Interviewer: The target is a bacterial addiction module toxin of the RelE/StbE family.

Target sequence: MPAKYLSTDKSVQKQLKKLPLHINEKVIKVLSVIQENPLSGVRLHGDLKNYYKFRVGDYRIIYKFDKTLSIVEILKVEHRQGVYR

Starting binder: SRDRRILRRSAREVRRLVLAGEQTIDAIQHQFARRLRRLHPGRPRVVFDMLLDLHDVAEEAQAELQ

Folding the sequences together gives this model.
Amino acid sequence: MPAKYLSTDKSVQKQLKKLPLHINEKVIKVLSVIQENPLSGVRLHGDLKNYYKFRVGDYRIIYKFDKTLSIVEILKVEHRQGVYR
Amino acid sequence: SRDRRILRRSAREVRRLVLAGEQTIDAIQHQFARRLRRLHPGRPRVVFDMLLDLHDVAEEAQAELQ
Repeated sequence: MPAKYLSTDKSVQKQLKKLPLHINEKVIKVLSVIQENPLSGVRLHGDLKNYYKFRVGDYRIIYKFDKTLSIVEILKVEHRQGVYR
Repeated sequence: SRDRRILRRSAREVRRLVLAGEQTIDAIQHQFARRLRRLHPGRPRVVFDMLLDLHDVAEEAQAELQ
């Protein structure tokens, strides 16, 4: 079931601008995939159980989906190597 | 930095707990959410970011068991 809305705030927009061009292009396409099927990401565990993850190469998109409001909210677009740096 | 040290220590512990197989990933995540909130009062975005990283650590450790 497609979501009626997909939301990005200024922080996420800045993250998108920092991506290499080829990754940015893939991420934009994946945002469309997520909006068309919000449940296509991997649902997270524990306190994060209302969030989803979608991987794009070495990057990840973290989002949540409000089924009642039909909104996908993009929360982060970032490189996956945080712990090991 | 103190935040990075806490994250690395937490990652080692999360990995150990997953490999021990005595708790579910849900239980481990809840445990560390409470701990990290206590260690970072008033900093929910820092805690959220750490929990995302720890979730990746748990997934990687679980994949090693298979």

Designer: All structures and outcomes here are computed predictions, which real binding may not follow.

Interviewer: The first candidate puts tyrosine in place of the binder's Leu52, which rests against the target's Ile62 and Lys76. Is it predicted to be a stronger or weaker binder?

Designer: Much weaker, by prediction, with no reliable binding arrangement. The ring is probably too bulky here. The starting design remains the reference, our best so far.

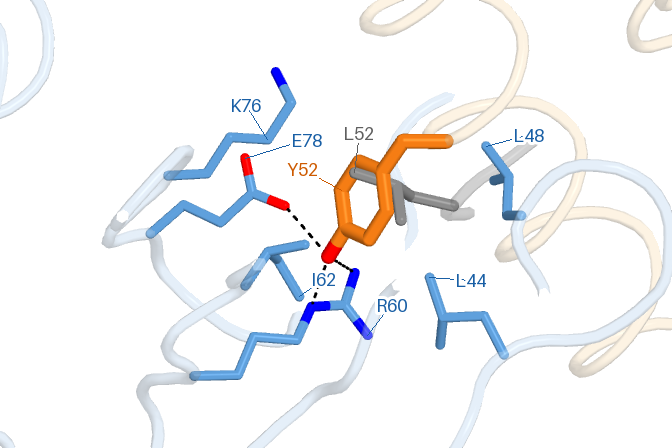
Tyrosine in place of Leu52 near target Ile62 and Lys76, with the old side chain gray, the new one orange and target residues blue. These views use one predicted model apiece and draw its polar contacts as dashes; only those that persist from model to model count as bonds in the text.

Interviewer: Next come lysine in place of His30, isoleucine in place of Leu52 and glutamate in place of Asp56. His30 touches target Gly46 and Asp47; Asp56 pairs with target Lys53 and Arg60. What's the likely effect?

Designer: The predicted effect is stronger binding, so this becomes the reference. Lys30 keeps only Gly46, Ile52 meets target Leu48 and Ile62, and Glu56 reaches target Arg55, Arg60 and Arg80. The longer acid may suit that positive cluster, but no swap is isolated.

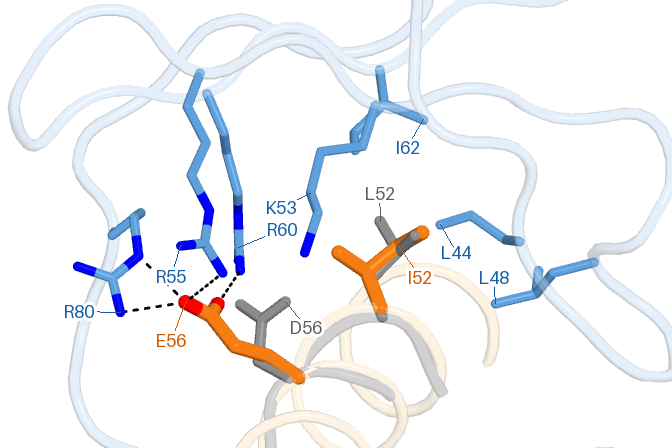
Isoleucine in place of Leu52 and glutamate in place of Asp56, with target Leu48, Ile62, Arg55, Arg60 and Arg80.

Interviewer: Take methionine in place of Gln29, tyrosine in place of Lys30 and glutamine in place of Arg45. Gln29 lines the target's His45–Leu48 loop, Lys30 touches Gly46, and Arg45 only grazes the target. Is binding raised, lowered or preserved?

Designer: Lowered, the prediction says. Met29 keeps only His45, Tyr30 moves to Asp47, and Gln45 stays peripheral. Losing Gln29's hydrogen bond to the Asp47 backbone may contribute.

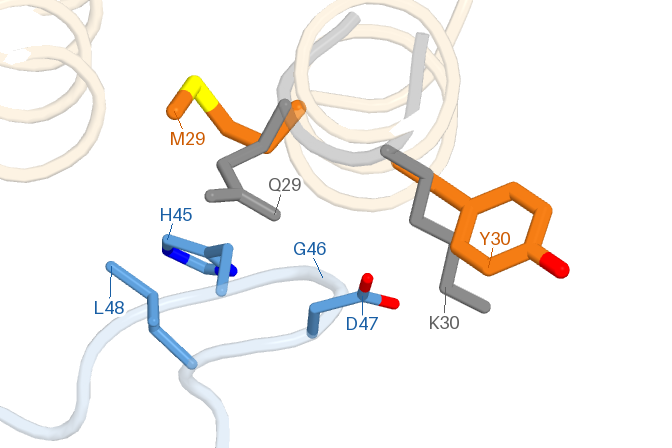
Methionine in place of Gln29 and tyrosine in place of Lys30, beside target His45 through Leu48.

Interviewer: Now methionine in place of Arg12, arginine in place of Lys30 and tryptophan in place of His55. Arg12 brushes target Tyr84; His55 contacts target Leu44, His45 and Leu48. Stronger or weaker?

Designer: Predicted to be far weaker. Positions 12 and 30 keep their contacts, but Trp55 loses Leu48 and a hydrogen bond to the His45 backbone. Its bulk may also crowd binder Ile25 and Gln29 off His45.

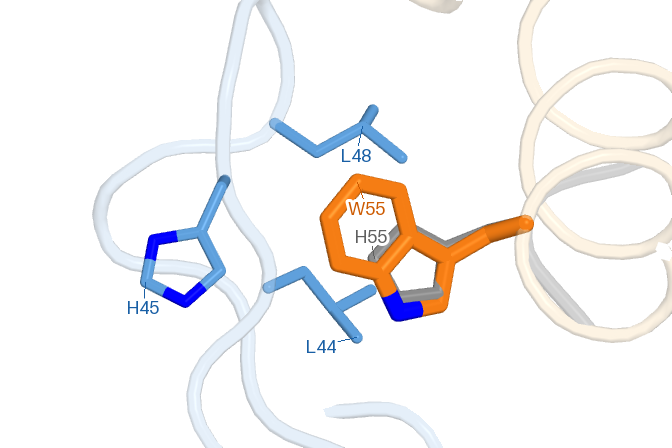
Tryptophan in place of His55, with target Leu44, His45 and Leu48.

Interviewer: What might methionine in place of Gln29, glutamate in place of Asp53 and methionine in place of His55 do? Asp53 pairs with target Arg60 and touches Val83.

Designer: They're expected to diminish binding. Glu53 keeps Arg60 but loses Val83. Neither methionine retains its predecessor's hydrogen bond to the loop backbone, a plausible cost.

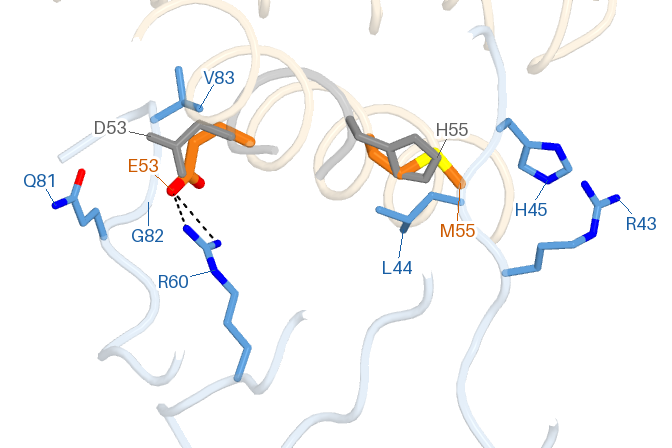
Glutamate in place of Asp53 and methionine in place of His55, with target Leu44, His45, Arg60 and Val83.

Interviewer: Does glutamine in place of Asp26, which hydrogen-bonds to the target's Gly46 backbone, raise, lower or preserve binding?

Designer: It lowers predicted binding. Gln26 only skims the loop, and binder Gln29 loses its backbone bond too. The short aspartate seems to steady both attachments.

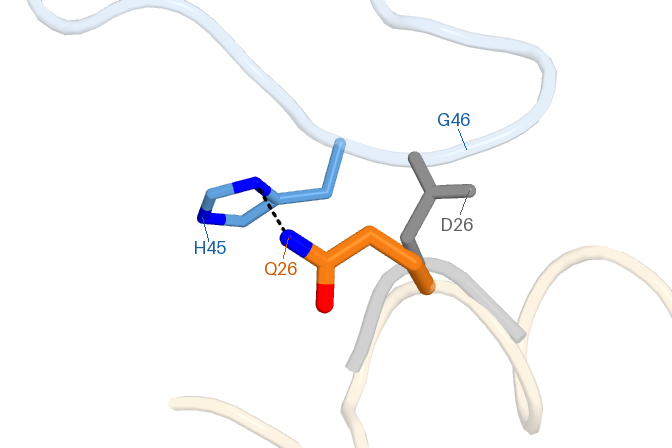
Glutamine in place of Asp26, beside target His45 and Gly46.

Interviewer: Consider methionine in place of Asp26, tyrosine in place of Glu56 and glutamine in place of Glu59. The old acids meet the target's Gly46, arginine cluster and Lys53, respectively. Stronger or weaker?

Designer: Far weaker in the model, which finds no dependable placement. Removing three acids probably costs too much against this positive surface.

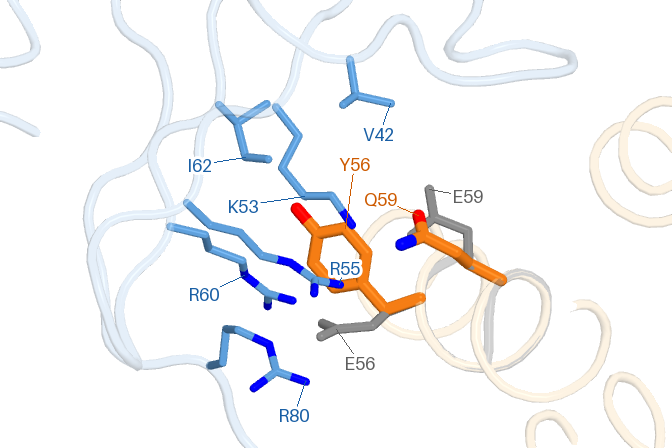
Tyrosine in place of Glu56 and glutamine in place of Glu59, overlaid on the earlier design's pose near target Lys53, Arg55, Arg60 and Arg80.

Interviewer: What's aspartate in place of Glu60, a partner of target Arg80, likely to do?

Designer: It's predicted to enhance binding, making this the reference. Asp60 keeps the salt bridge and adds a hydrogen bond to target Tyr84. The shorter chain may position its charge better.

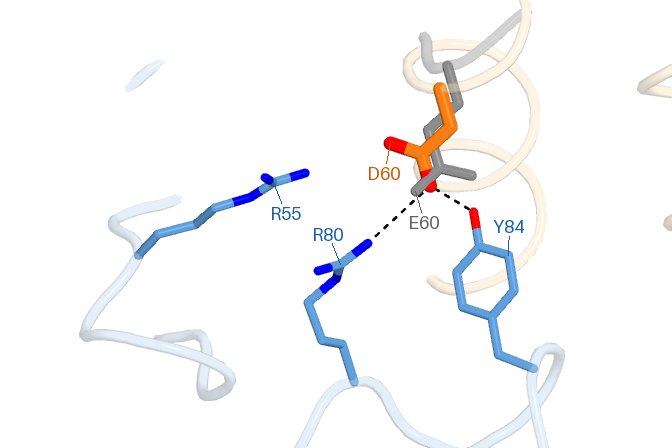
Aspartate in place of Glu60, with target Arg80 and Tyr84.

Interviewer: Then glycine in place of Ala33, aspartate in place of His55 and aspartate in place of Glu56. Ala33 touches target Asp47, His55 holds the loop, and Glu56 pairs with target Lys53 and the arginines. Is binding raised, lowered or preserved?

Designer: Sharply lowered, by prediction, with no trustworthy complex. Glycine can loosen a helix, but there are no dependable contacts to explain the result.

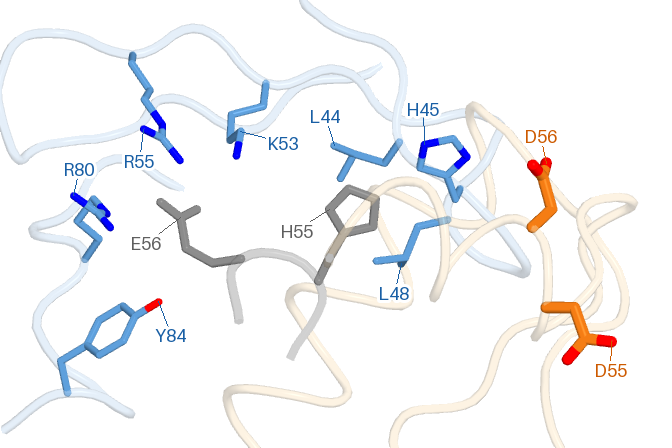
Aspartate in place of both His55 and Glu56, overlaid on the earlier design's pose near target His45, Lys53 and Arg80.

Interviewer: How about valine in place of Asp53, tryptophan in place of Glu56 and glutamine in place of Glu59? All three old residues form salt bridges to the target. Stronger or weaker?

Designer: Expected to be much weaker, and its position on the target is uncertain. Lost charge and a bulky ring are both plausible causes.

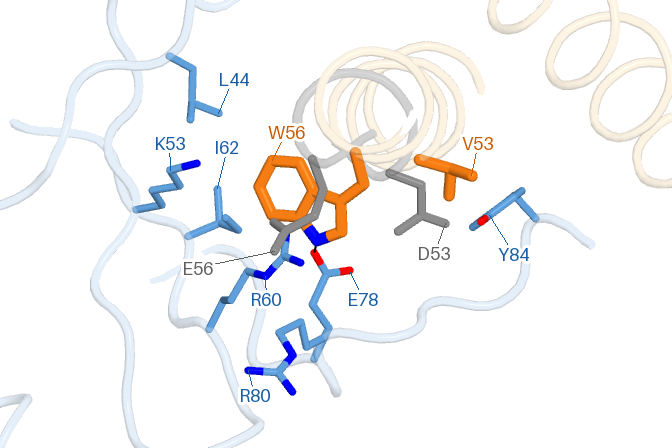
Valine in place of Asp53 and tryptophan in place of Glu56, with target Lys53, Arg60 and Arg80.

Interviewer: Next, methionine in place of Asp53, aspartate in place of His55 and aspartate in place of Glu56. The old residues contact the target's Arg60 and Val83, its loop and its positive cluster, respectively. The likely effect?

Designer: A large predicted gain, and a new reference. Met53 lies against Val83. Asp55 hydrogen-bonds to His45's backbone and side chain and pairs with Lys53, while Asp56 bridges Lys53, Arg60 and Arg80. The same aspartates fared badly alongside Gly33 and Asp53, so context matters: perhaps glycine hurt, or methionine relieves crowding among acids.

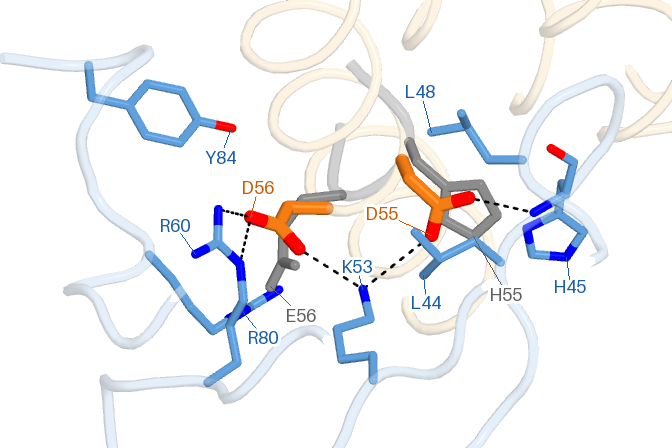
Aspartate in place of both His55 and Glu56, with target His45, Lys53, Arg60 and Arg80.

Interviewer: Does arginine in place of Lys30, which touches target Gly46, raise, lower or preserve binding?

Designer: It roughly preserves predicted binding. Arginine offers the same charge and contact, and the reference keeps lysine.

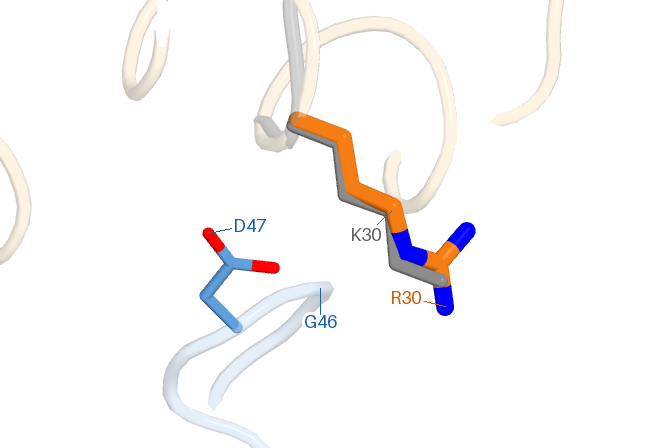
Arginine in place of Lys30, beside target Gly46 and Asp47.

Interviewer: Combine that swap with alanine in place of Val46 and threonine in place of Glu59. Val46 has no lasting target contact; Glu59 pairs with target Lys53 and Arg80. Stronger or weaker?

Designer: Neither; it's predicted to bind about equally, so the reference stands. Ala46 stays uninvolved, Thr59 hydrogen-bonds to Lys53, and Arg30 gains a salt bridge to target Asp47, possibly offsetting those lost.

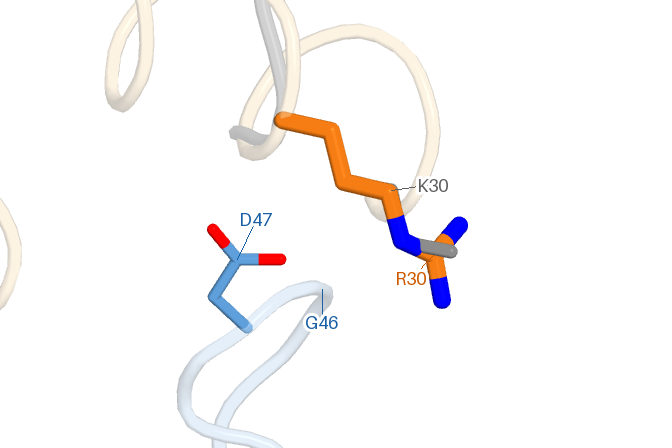
Arginine in place of Lys30, with target Gly46 and Asp47.

Interviewer: What's valine in place of Leu51, which sits against target Leu48, likely to do?

Designer: It's expected to diminish binding greatly; no convincing complex emerges. Valine may fall short of Leu48, and it suits helices less well.

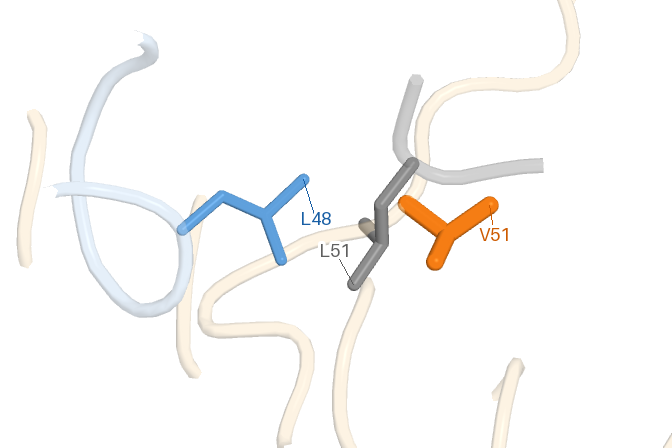
Valine in place of Leu51, overlaid on the earlier design's pose beside target Leu48.

Interviewer: Take arginine in place of Ala11, arginine in place of Phe48 and serine in place of Asp56. Ala11 grazes target Val83, Phe48 covers target Leu48, Tyr51 and Lys76, and Asp56 faces the positive cluster. Is binding raised, lowered or preserved?

Designer: Greatly lowered in the prediction, and the binder shifts. Arg11 meets target Tyr84, Arg48 keeps only Tyr51, and Ser56 trades its salt bridges for a hydrogen bond to target Glu78. Both packing and charge matching probably suffer.

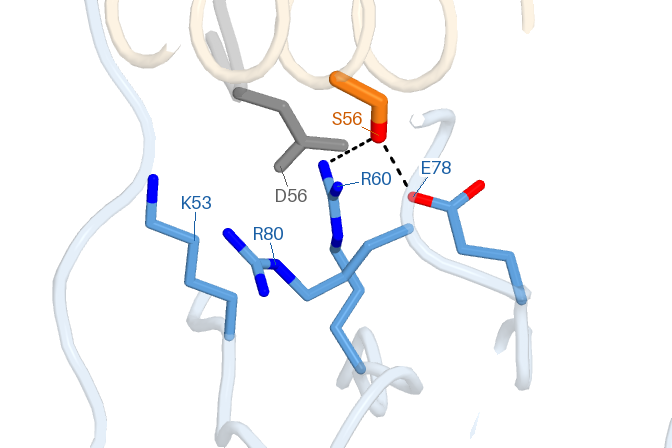
Serine in place of Asp56, with target Lys53, Arg60, Glu78 and Arg80.

Interviewer: Now leucine in place of Ile52, aspartate in place of Met53 and histidine in place of Asp55. The outgoing residues touch the target's Ile62 and Lys76, its Val83, and its Leu44, His45 and Lys53, respectively. Stronger or weaker?

Designer: Far weaker, as modelled. Leu52 packs similarly, Asp53 trades Val83 for Arg60, and His55 lacks the Lys53 salt bridge and the bond to His45's side chain. This suggests the three outgoing residues matter as a group.

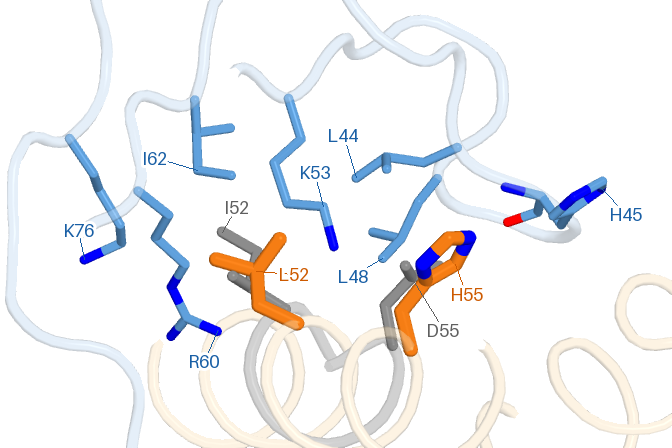
Leucine in place of Ile52 and histidine in place of Asp55, with target His45, Lys53, Ile62 and Lys76.

Interviewer: What might histidine in place of Leu7, threonine in place of Phe48 and glutamine in place of Asp60 do? Leu7 touches target Val83, Phe48 covers the patch around target Tyr51, and Asp60 pairs with Arg80.

Designer: They're predicted to weaken binding, with the binder shifting. His7 loses steady contact, Thr48 retains only Tyr51, and Gln60 exchanges its salt bridge for contact with Val83. Any of these could contribute.

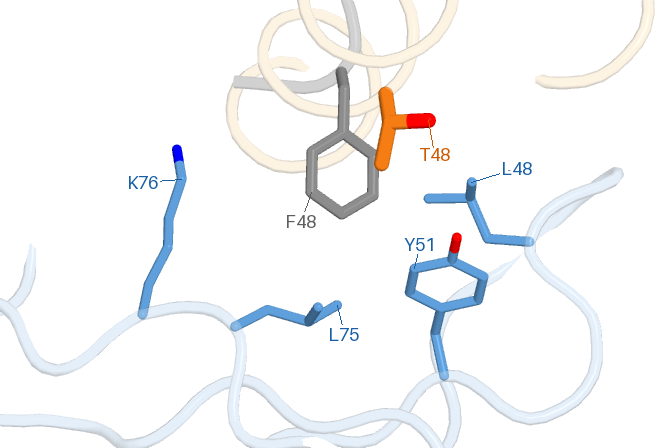
Threonine in place of Phe48, with target Leu48, Tyr51, Leu75 and Lys76.

Interviewer: Which design is best overall?

Designer: The reference carrying Lys30, Ile52, Met53, Asp55 and Asp60, with Asp56 restored. It has a confidently modelled interface and is predicted to bind far better than the start.

Final binder: SRDRRILRRSAREVRRLVLAGEQTIDAIQKQFARRLRRLHPGRPRVVFDMLIMLDDVAEDAQAELQ

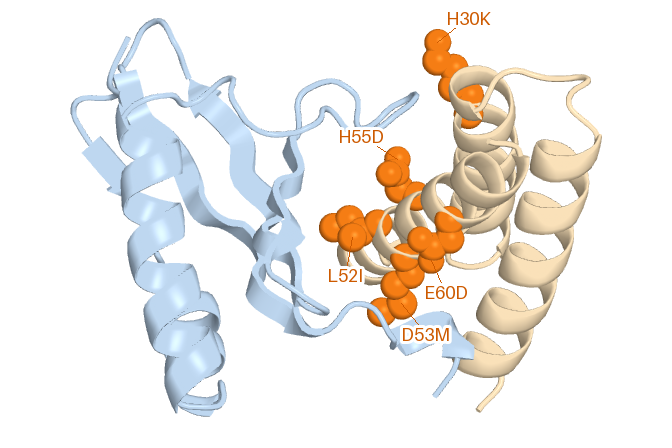
The whole final complex, with the target pale blue, the binder pale orange and side chains differing from the start as orange spheres.

Interviewer: What does this target want from a binder?

Designer: The predictions favor acids at binder positions 55, 56 and 60, facing the target's Lys53, Arg60 and Arg80; position 59 seems more flexible. Binder Asp26, Gln29 and Asp55 supply hydrogen bonds to the backbone of the target's His45–Asp47 loop, and position 30 accepts lysine or arginine. Hydrophobic packing comes from binder Phe48, Leu51 and Ile52 around target Leu48, Tyr51 and Ile62, and from binder Leu7 and Met53 on target Val83.

The clearest things to avoid are tyrosine at binder position 52, valine at 51 and glutamine at 26. On evidence from combined swaps, the predictions also disfavor large aromatics at 55 or 56, replacing Gln29 or Phe48, and stripping several acids at once.